# Reading a nanobody interface on a phosphoesterase

The starting design is a 116-residue nanobody (VHH) with no confidently predicted placement on its target, a phosphoesterase from Eubacteriales (possibly a single domain of it). Every structure and outcome here comes from computation, and nothing has been measured.

Target sequence: MTLLVLSDSHGRVDRISRACELNKGARAILFLGDGLSDLGRAELCGIPVVAVRGNCDFDSSAGASNARYEHIERVGEYNILLTHGHLLGVKEGRSRAVLRAAQLGADILLYGHTHEPEESYIAAGTDVGGVILDKPLRVFNPGSIGRPRGRGASFGVITIRGRDILLSHGEL

Starting nanobody: QVQLQESGGGLVQPGGSLRLSCAASGDISRYYLLGWYRQSPGKQRELVATIQYVVGANHVYSVKGRFTISRENAKNAWYLQMNSLKPEDTGVYYCHAASLFEPDSWGQGTQVTVSS

The predicted pose of the binder on its target:
């Protein structure tokens, strides 16, 4: 199965629609905030959405008052933590987000806010702010679909086949 | 597993209004889709309306303009406002909540009867 990971659309409804069009077989969209109102306007190709609220998703924005800042989705054997990351200070470094993910027993941390794509891996046994990981933690940022820094608009793709998982980036 | 309970059904004259409520035992913000279904006598259960928290509402053609689905996540509840009711709207109405990777949750149903 495939999951589409989007973040930080910042008014670019067209880019959400384009990412969905390129990924019509996706099981779900995991949206990491800063564009909840854009989701309501985009062509999602019938793909279901799970989203978290970002710092630019004000109470007056469509869907914002109904969205949480943090969400755990269980997909097969994987616990996936969704956060925009602004409440965890991810622009100053990811250590607080990594600690939060460890405390919640996540296998995958998805975060946004920085507009910079990332894929990294933290091995089991690593001390992350006073917590020793009992399993690996994958850390992933899809980048910004709307206001990218550097290489242009990007999104994430999570592929799960049995016990195998691959995290990758796509570009528009 | 979240438990769902409908309320607000009853007997109403044609042209009247009813508001159905679905109360959930847990946090509904984790469901990607909330909905209402109905089952008329002798028919299969059919979709009436859905709502996703960021995409908005969708209503089937036969109820568009007369029924409105809405939600209140703070109360773990969603609603079906039914206006301009017709005899063909008679049936048992079920609330429904869908997760991506867990079984769906269903209410036990509430009867709506539209007759003179």

Numbering runs sequentially along each chain and follows no antibody scheme. Each candidate carries one substitution in the nanobody and is compared with the parent, the best design so far.

## The CDR1 and CDR2 loops

Problem: How does Q52I, which puts a branched hydrocarbon in place of an amide in CDR2, compare with the start?

Solution: It ranks worse. Neither design has a reliable pose, so contacts cannot explain the drop, and Q52 stays.

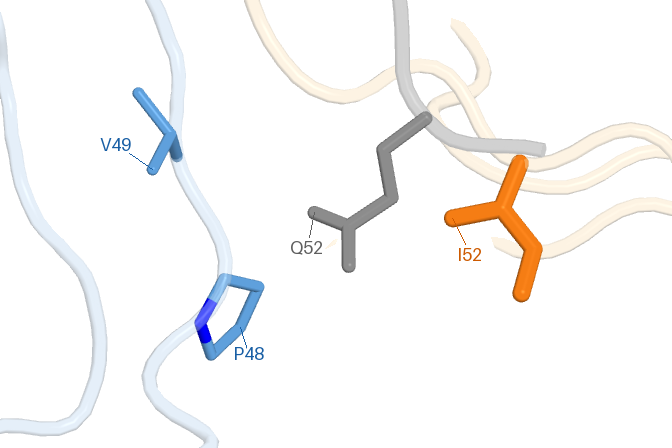
Q52I near target P48 and V49, with the old side chain in gray, the new one in orange and target residues in blue. The close-ups each come from a single predicted structure, whose polar contacts are dashed; some don't hold up in repeat predictions, and the text doesn't count them.

Problem: What happens when R30Q removes a positive charge from CDR1?

Solution: The ranking is about the same, and the parent is kept. Placement is uncertain with either side chain.

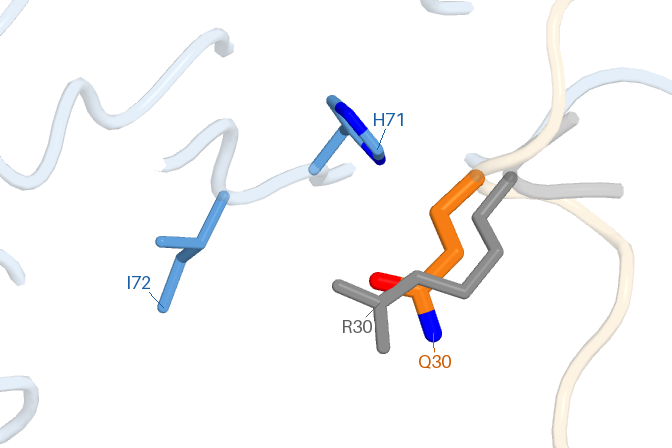
R30Q with target H71 and I72.

Problem: How does the hydrophobic substitution R30L fare at the same position?

Solution: Computed binding goes down. Since glutamine is tolerated, the position may prefer a polar residue, but there is still no dependable pose to check this against.

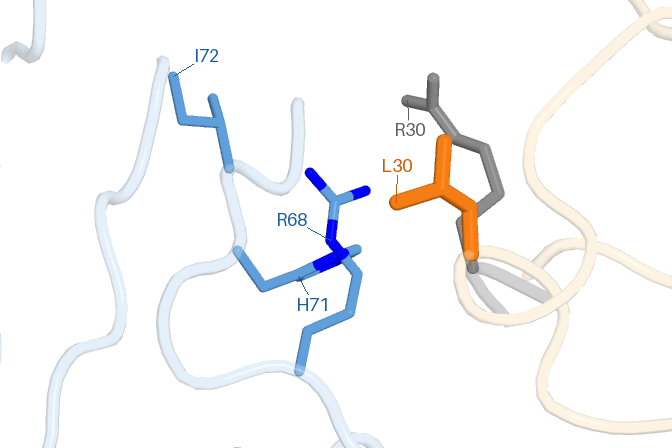
R30L with target R68, H71 and I72.

Problem: Y53K exchanges an aromatic ring in CDR2 for a flexible, positively charged chain. What follows?

Solution: Predicted affinity increases greatly, and this candidate becomes the parent. The nanobody now has a confident pose, in which K53 rests against the target's loop residue N66 and hydrogen-bonds to it through its own backbone. No salt bridge appears, so relief from tyrosine's bulk may matter more than the new charge.

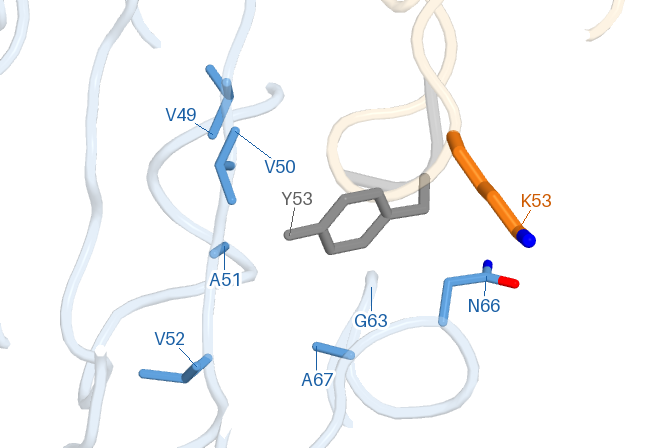
Y53K with target V49, V50, A51, V52, G63, N66 and A67.

## CDR3 beside target R27

Problem: Does lengthening a small polar CDR3 side chain, with S99Q, change the ranking?

Solution: It stays essentially level, so S99 is retained. Both residues hydrogen-bond to target R27 through their backbone, which probably makes the side chain a secondary matter.

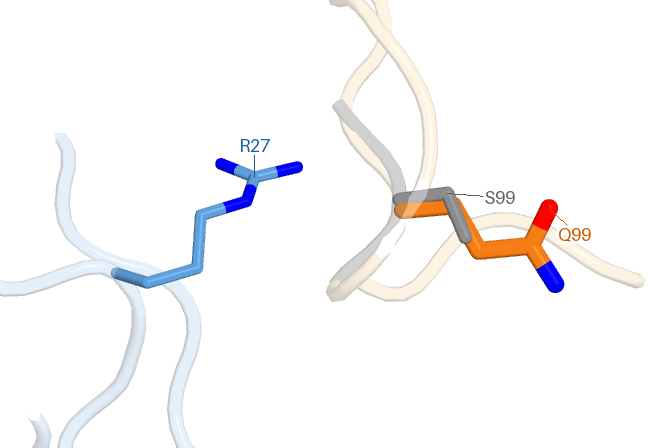
S99Q with target R27.

## CDR2 along the target's 39–49 stretch

Problem: What is the effect of N58E, which turns a CDR2 amide into a longer acid?

Solution: The predicted loss is large. In the parent, N58 hydrogen-bonds to the backbone of target G40 and A42, where a helix gives way to a loop. With E58, the pose is no longer reliable. A carboxylate cannot donate hydrogen bonds and would repel backbone carbonyls, a plausible cause.

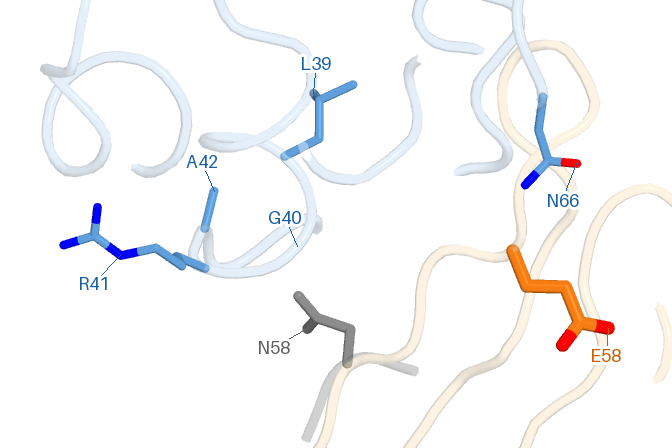
N58E overlaid on the parent's pose, with target L39, G40, R41, A42 and N66.

Problem: Next door, A57N replaces a methyl group with an amide. How does it rank?

Solution: It ranks far worse. A57 only grazes target G40, yet the candidate has no confident placement. So light a contact does not explain the loss, though the loop may need a small residue here.

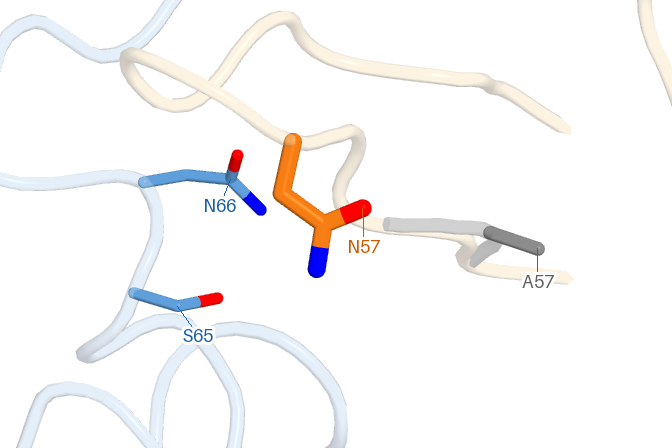
A57N overlaid on the parent's pose, with target S65 and N66.

Problem: With K53 in place, what does the shorter, acidic Q52D do?

Solution: Computed binding falls sharply. Q52 hydrogen-bonds to the backbone of target I47 and V49 and lies against P48 and V49, whereas D52 leaves the pose uncertain. Aspartate, like the isoleucine tried earlier, lacks glutamine's reach and its hydrogen-bond donor, suggesting that these features matter.

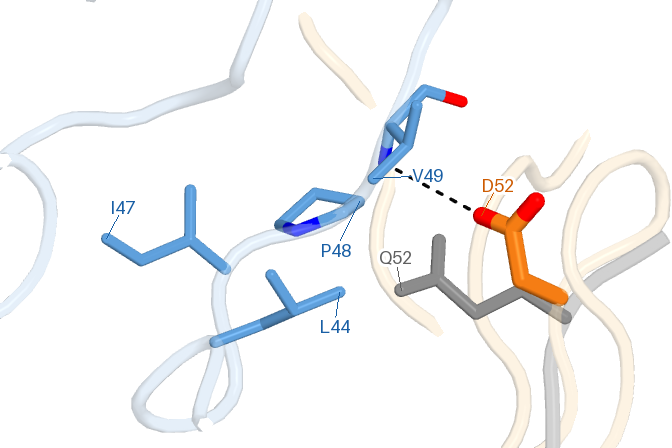
Q52D with target L44, I47, P48 and V49.

## Positions 100 and 50 on the binding face

Problem: How does the design respond to L100D, an acid in place of a CDR3 leucine?

Solution: Predicted affinity decreases steeply. L100 packs against the target's strand residues A28, V50 and E73, and its backbone bonds to R27. The candidate has no settled pose, probably because a negative charge is costly beside nonpolar groups and the acidic E73.

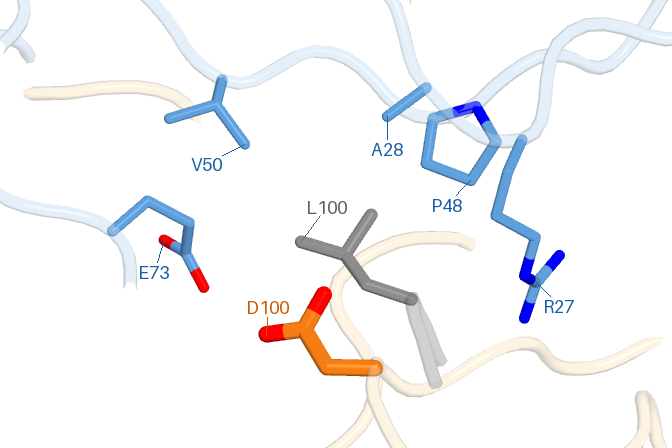
L100D overlaid on the parent's pose, with target R27, A28, P48, V50 and E73.

Problem: What about T50D, which adds an acid at the start of CDR2?

Solution: This is a large predicted loss. T50 merely brushes target G46, but with D50 the nanobody cannot be placed confidently. The contacts give no clear reason, although an unpartnered charge at the interface is one possibility.

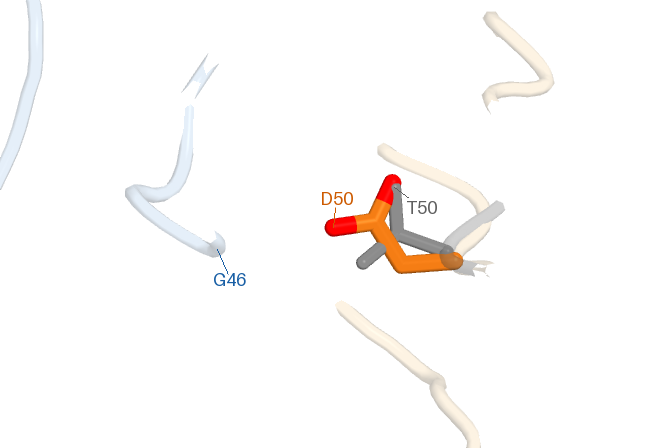
T50D overlaid on the parent's pose, with target G46.

## Position 58 at the end of the target helix

Problem: N58Q keeps the amide and extends it by one methylene. How does it compare?

Solution: Computed binding goes up, making Y53K/N58Q the parent. Q58 keeps the hydrogen bonds to the backbone of target G40 and A42, adds one to that of L39, and packs against L44. The extra reach appears useful. Glutamate is just as long and fares badly, which points to the amide as well as the length.

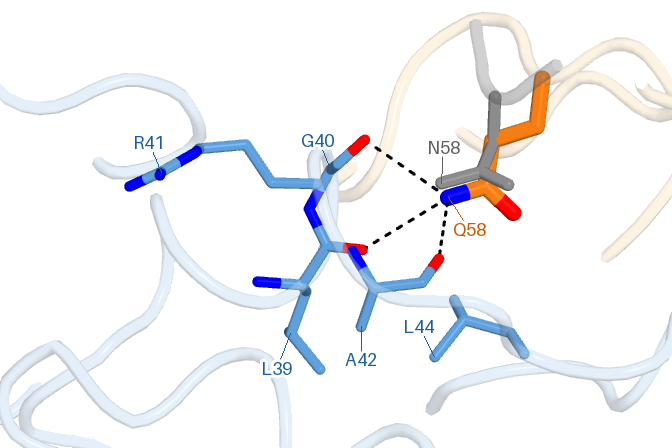
N58Q with target L39, G40, R41, A42 and L44.

Problem: What happens when Q58R makes this side chain longer still and positively charged?

Solution: The candidate ranks far worse, so Q58 stays. R58 forms a salt bridge with target E43, and it packs against G40 and R41 while bonding to their backbone. However, the contacts with target L39, A42 and L44 disappear. Elsewhere, nanobody V55 loses target V49, while nanobody F101 picks up target R74. The salt bridge apparently cannot make up for the amide's close fit.

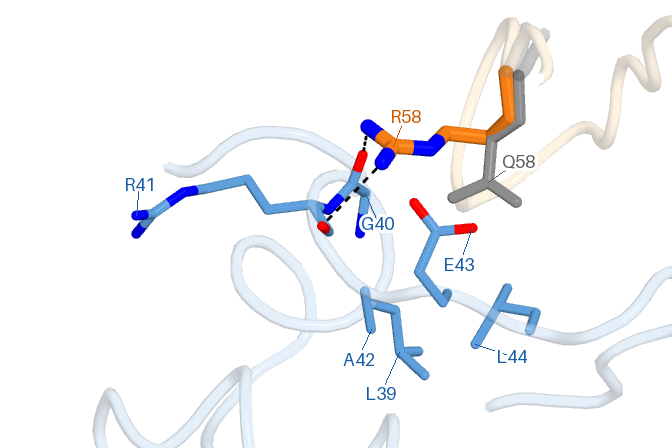
Q58R with target L39, G40, R41, A42, E43 and L44.

## CDR3 and CDR2 against the target's strands and nearby loops

Problem: L100V shortens a CDR3 side chain while keeping it hydrophobic. What is the result?

Solution: It gives a predicted gain, and Y53K/N58Q/L100V becomes the parent. V100 gives up leucine's contact with target V50 but keeps A28 and E73. It also makes the backbone hydrogen bond to target R27, which L100 lacks in the Y53K/N58Q design. Its neighbor F101 now packs against target M1, V75 and G76, so the smaller residue may let the loop settle more closely.

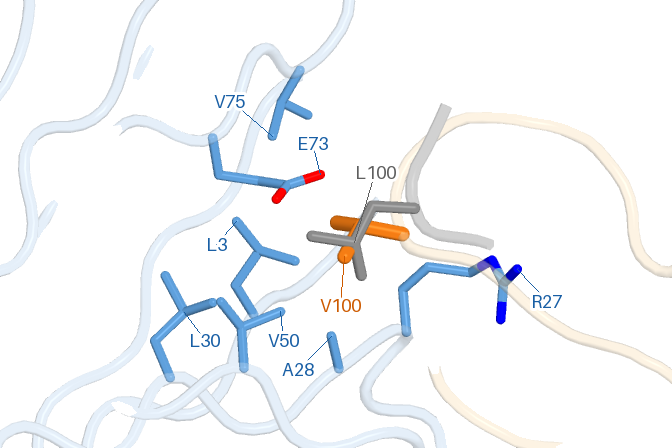
L100V with target L3, R27, A28, L30, V50, E73 and V75.

Problem: How does a bulky indole in CDR2, introduced by V54W, affect the ranking?

Solution: There is little change, and V54 is kept. Valine touches only target A51. Tryptophan spreads over target V49, V50, A51, N66, A67 and H71 and hydrogen-bonds to the N66 backbone. Meanwhile, nanobody Y32 loses its hydrogen bond to target H71, which may offset the wider packing.

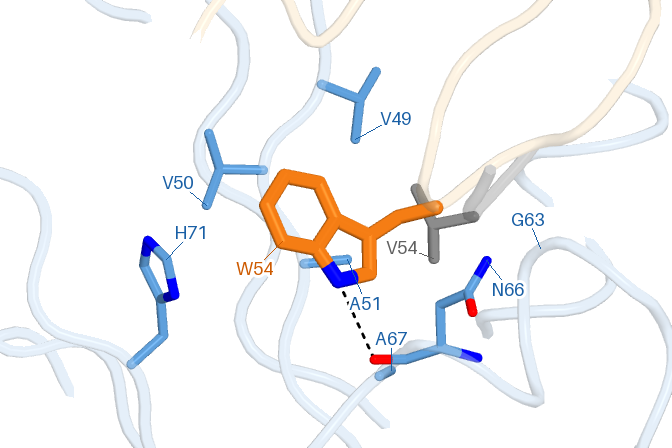
V54W with target V49, V50, A51, G63, N66, A67 and H71.

Problem: What comes of D104S, which swaps a CDR3 acid for a small hydroxyl side chain?

Solution: Predicted affinity decreases, and the parent stands. D104 forms a salt bridge with target R27, while S104 makes no lasting contact. Nanobody V100 gains target V75, but F101 loses target M1, V75 and G76. The salt bridge may therefore help hold the whole loop in position.

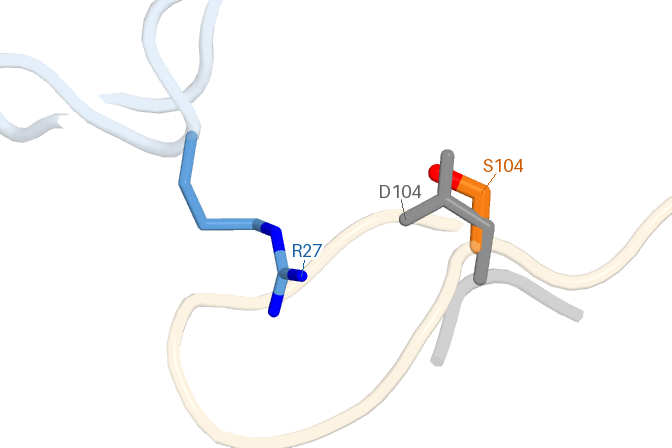
D104S with target R27.

## What this target wants

The best design is Y53K/N58Q/L100V, which ranks far better than the start and has a confident predicted interface.

Final nanobody: QVQLQESGGGLVQPGGSLRLSCAASGDISRYYLLGWYRQSPGKQRELVATIQKVVGAQHVYSVKGRFTISRENAKNAWYLQMNSLKPEDTGVYYCHAASVFEPDSWGQGTQVTVSS

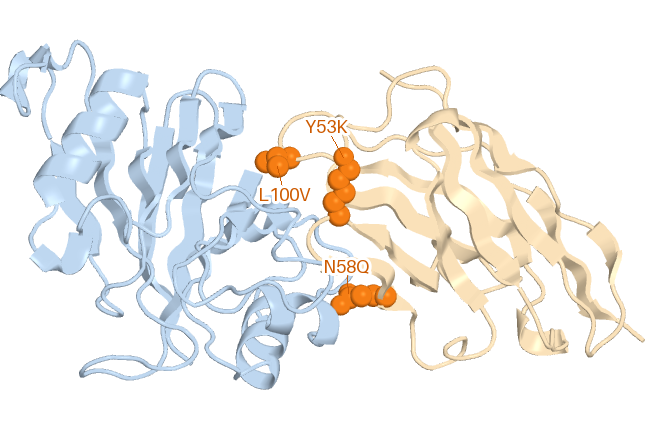
The whole final complex, with the target in pale blue, the nanobody in pale orange and the side chains that differ from the start as orange spheres.

In CDR2, the predictions favor neutral amides that reach the target's backbone: Q52 for target I47 and V49, and Q58 for target L39, G40 and A42. They also favor lysine over tyrosine at nanobody position 53, beside target N66.

In CDR3, they favor a compact hydrophobic residue at 100, leaving F101 against target M1, V75 and G76. An acid at 104 pairs with target R27, which also bonds to the backbone of nanobody S99, V100 and E102.

Other modelled contacts are untested by substitution. Nanobody Y32 hydrogen-bonds to target H71 and E73, nanobody L33 covers target G46, I47 and P48, and nanobody V55 meets target L39, L44 and V49.

The predictions argue against acids at nanobody positions 50, 52, 58 and 100, and against leucine at 30, isoleucine at 52, asparagine at 57, arginine at 58 and serine at 104. Larger side chains at 54 and 99 bring no clear benefit. On this surface, an added contact seems worthwhile only when the surrounding fit is preserved.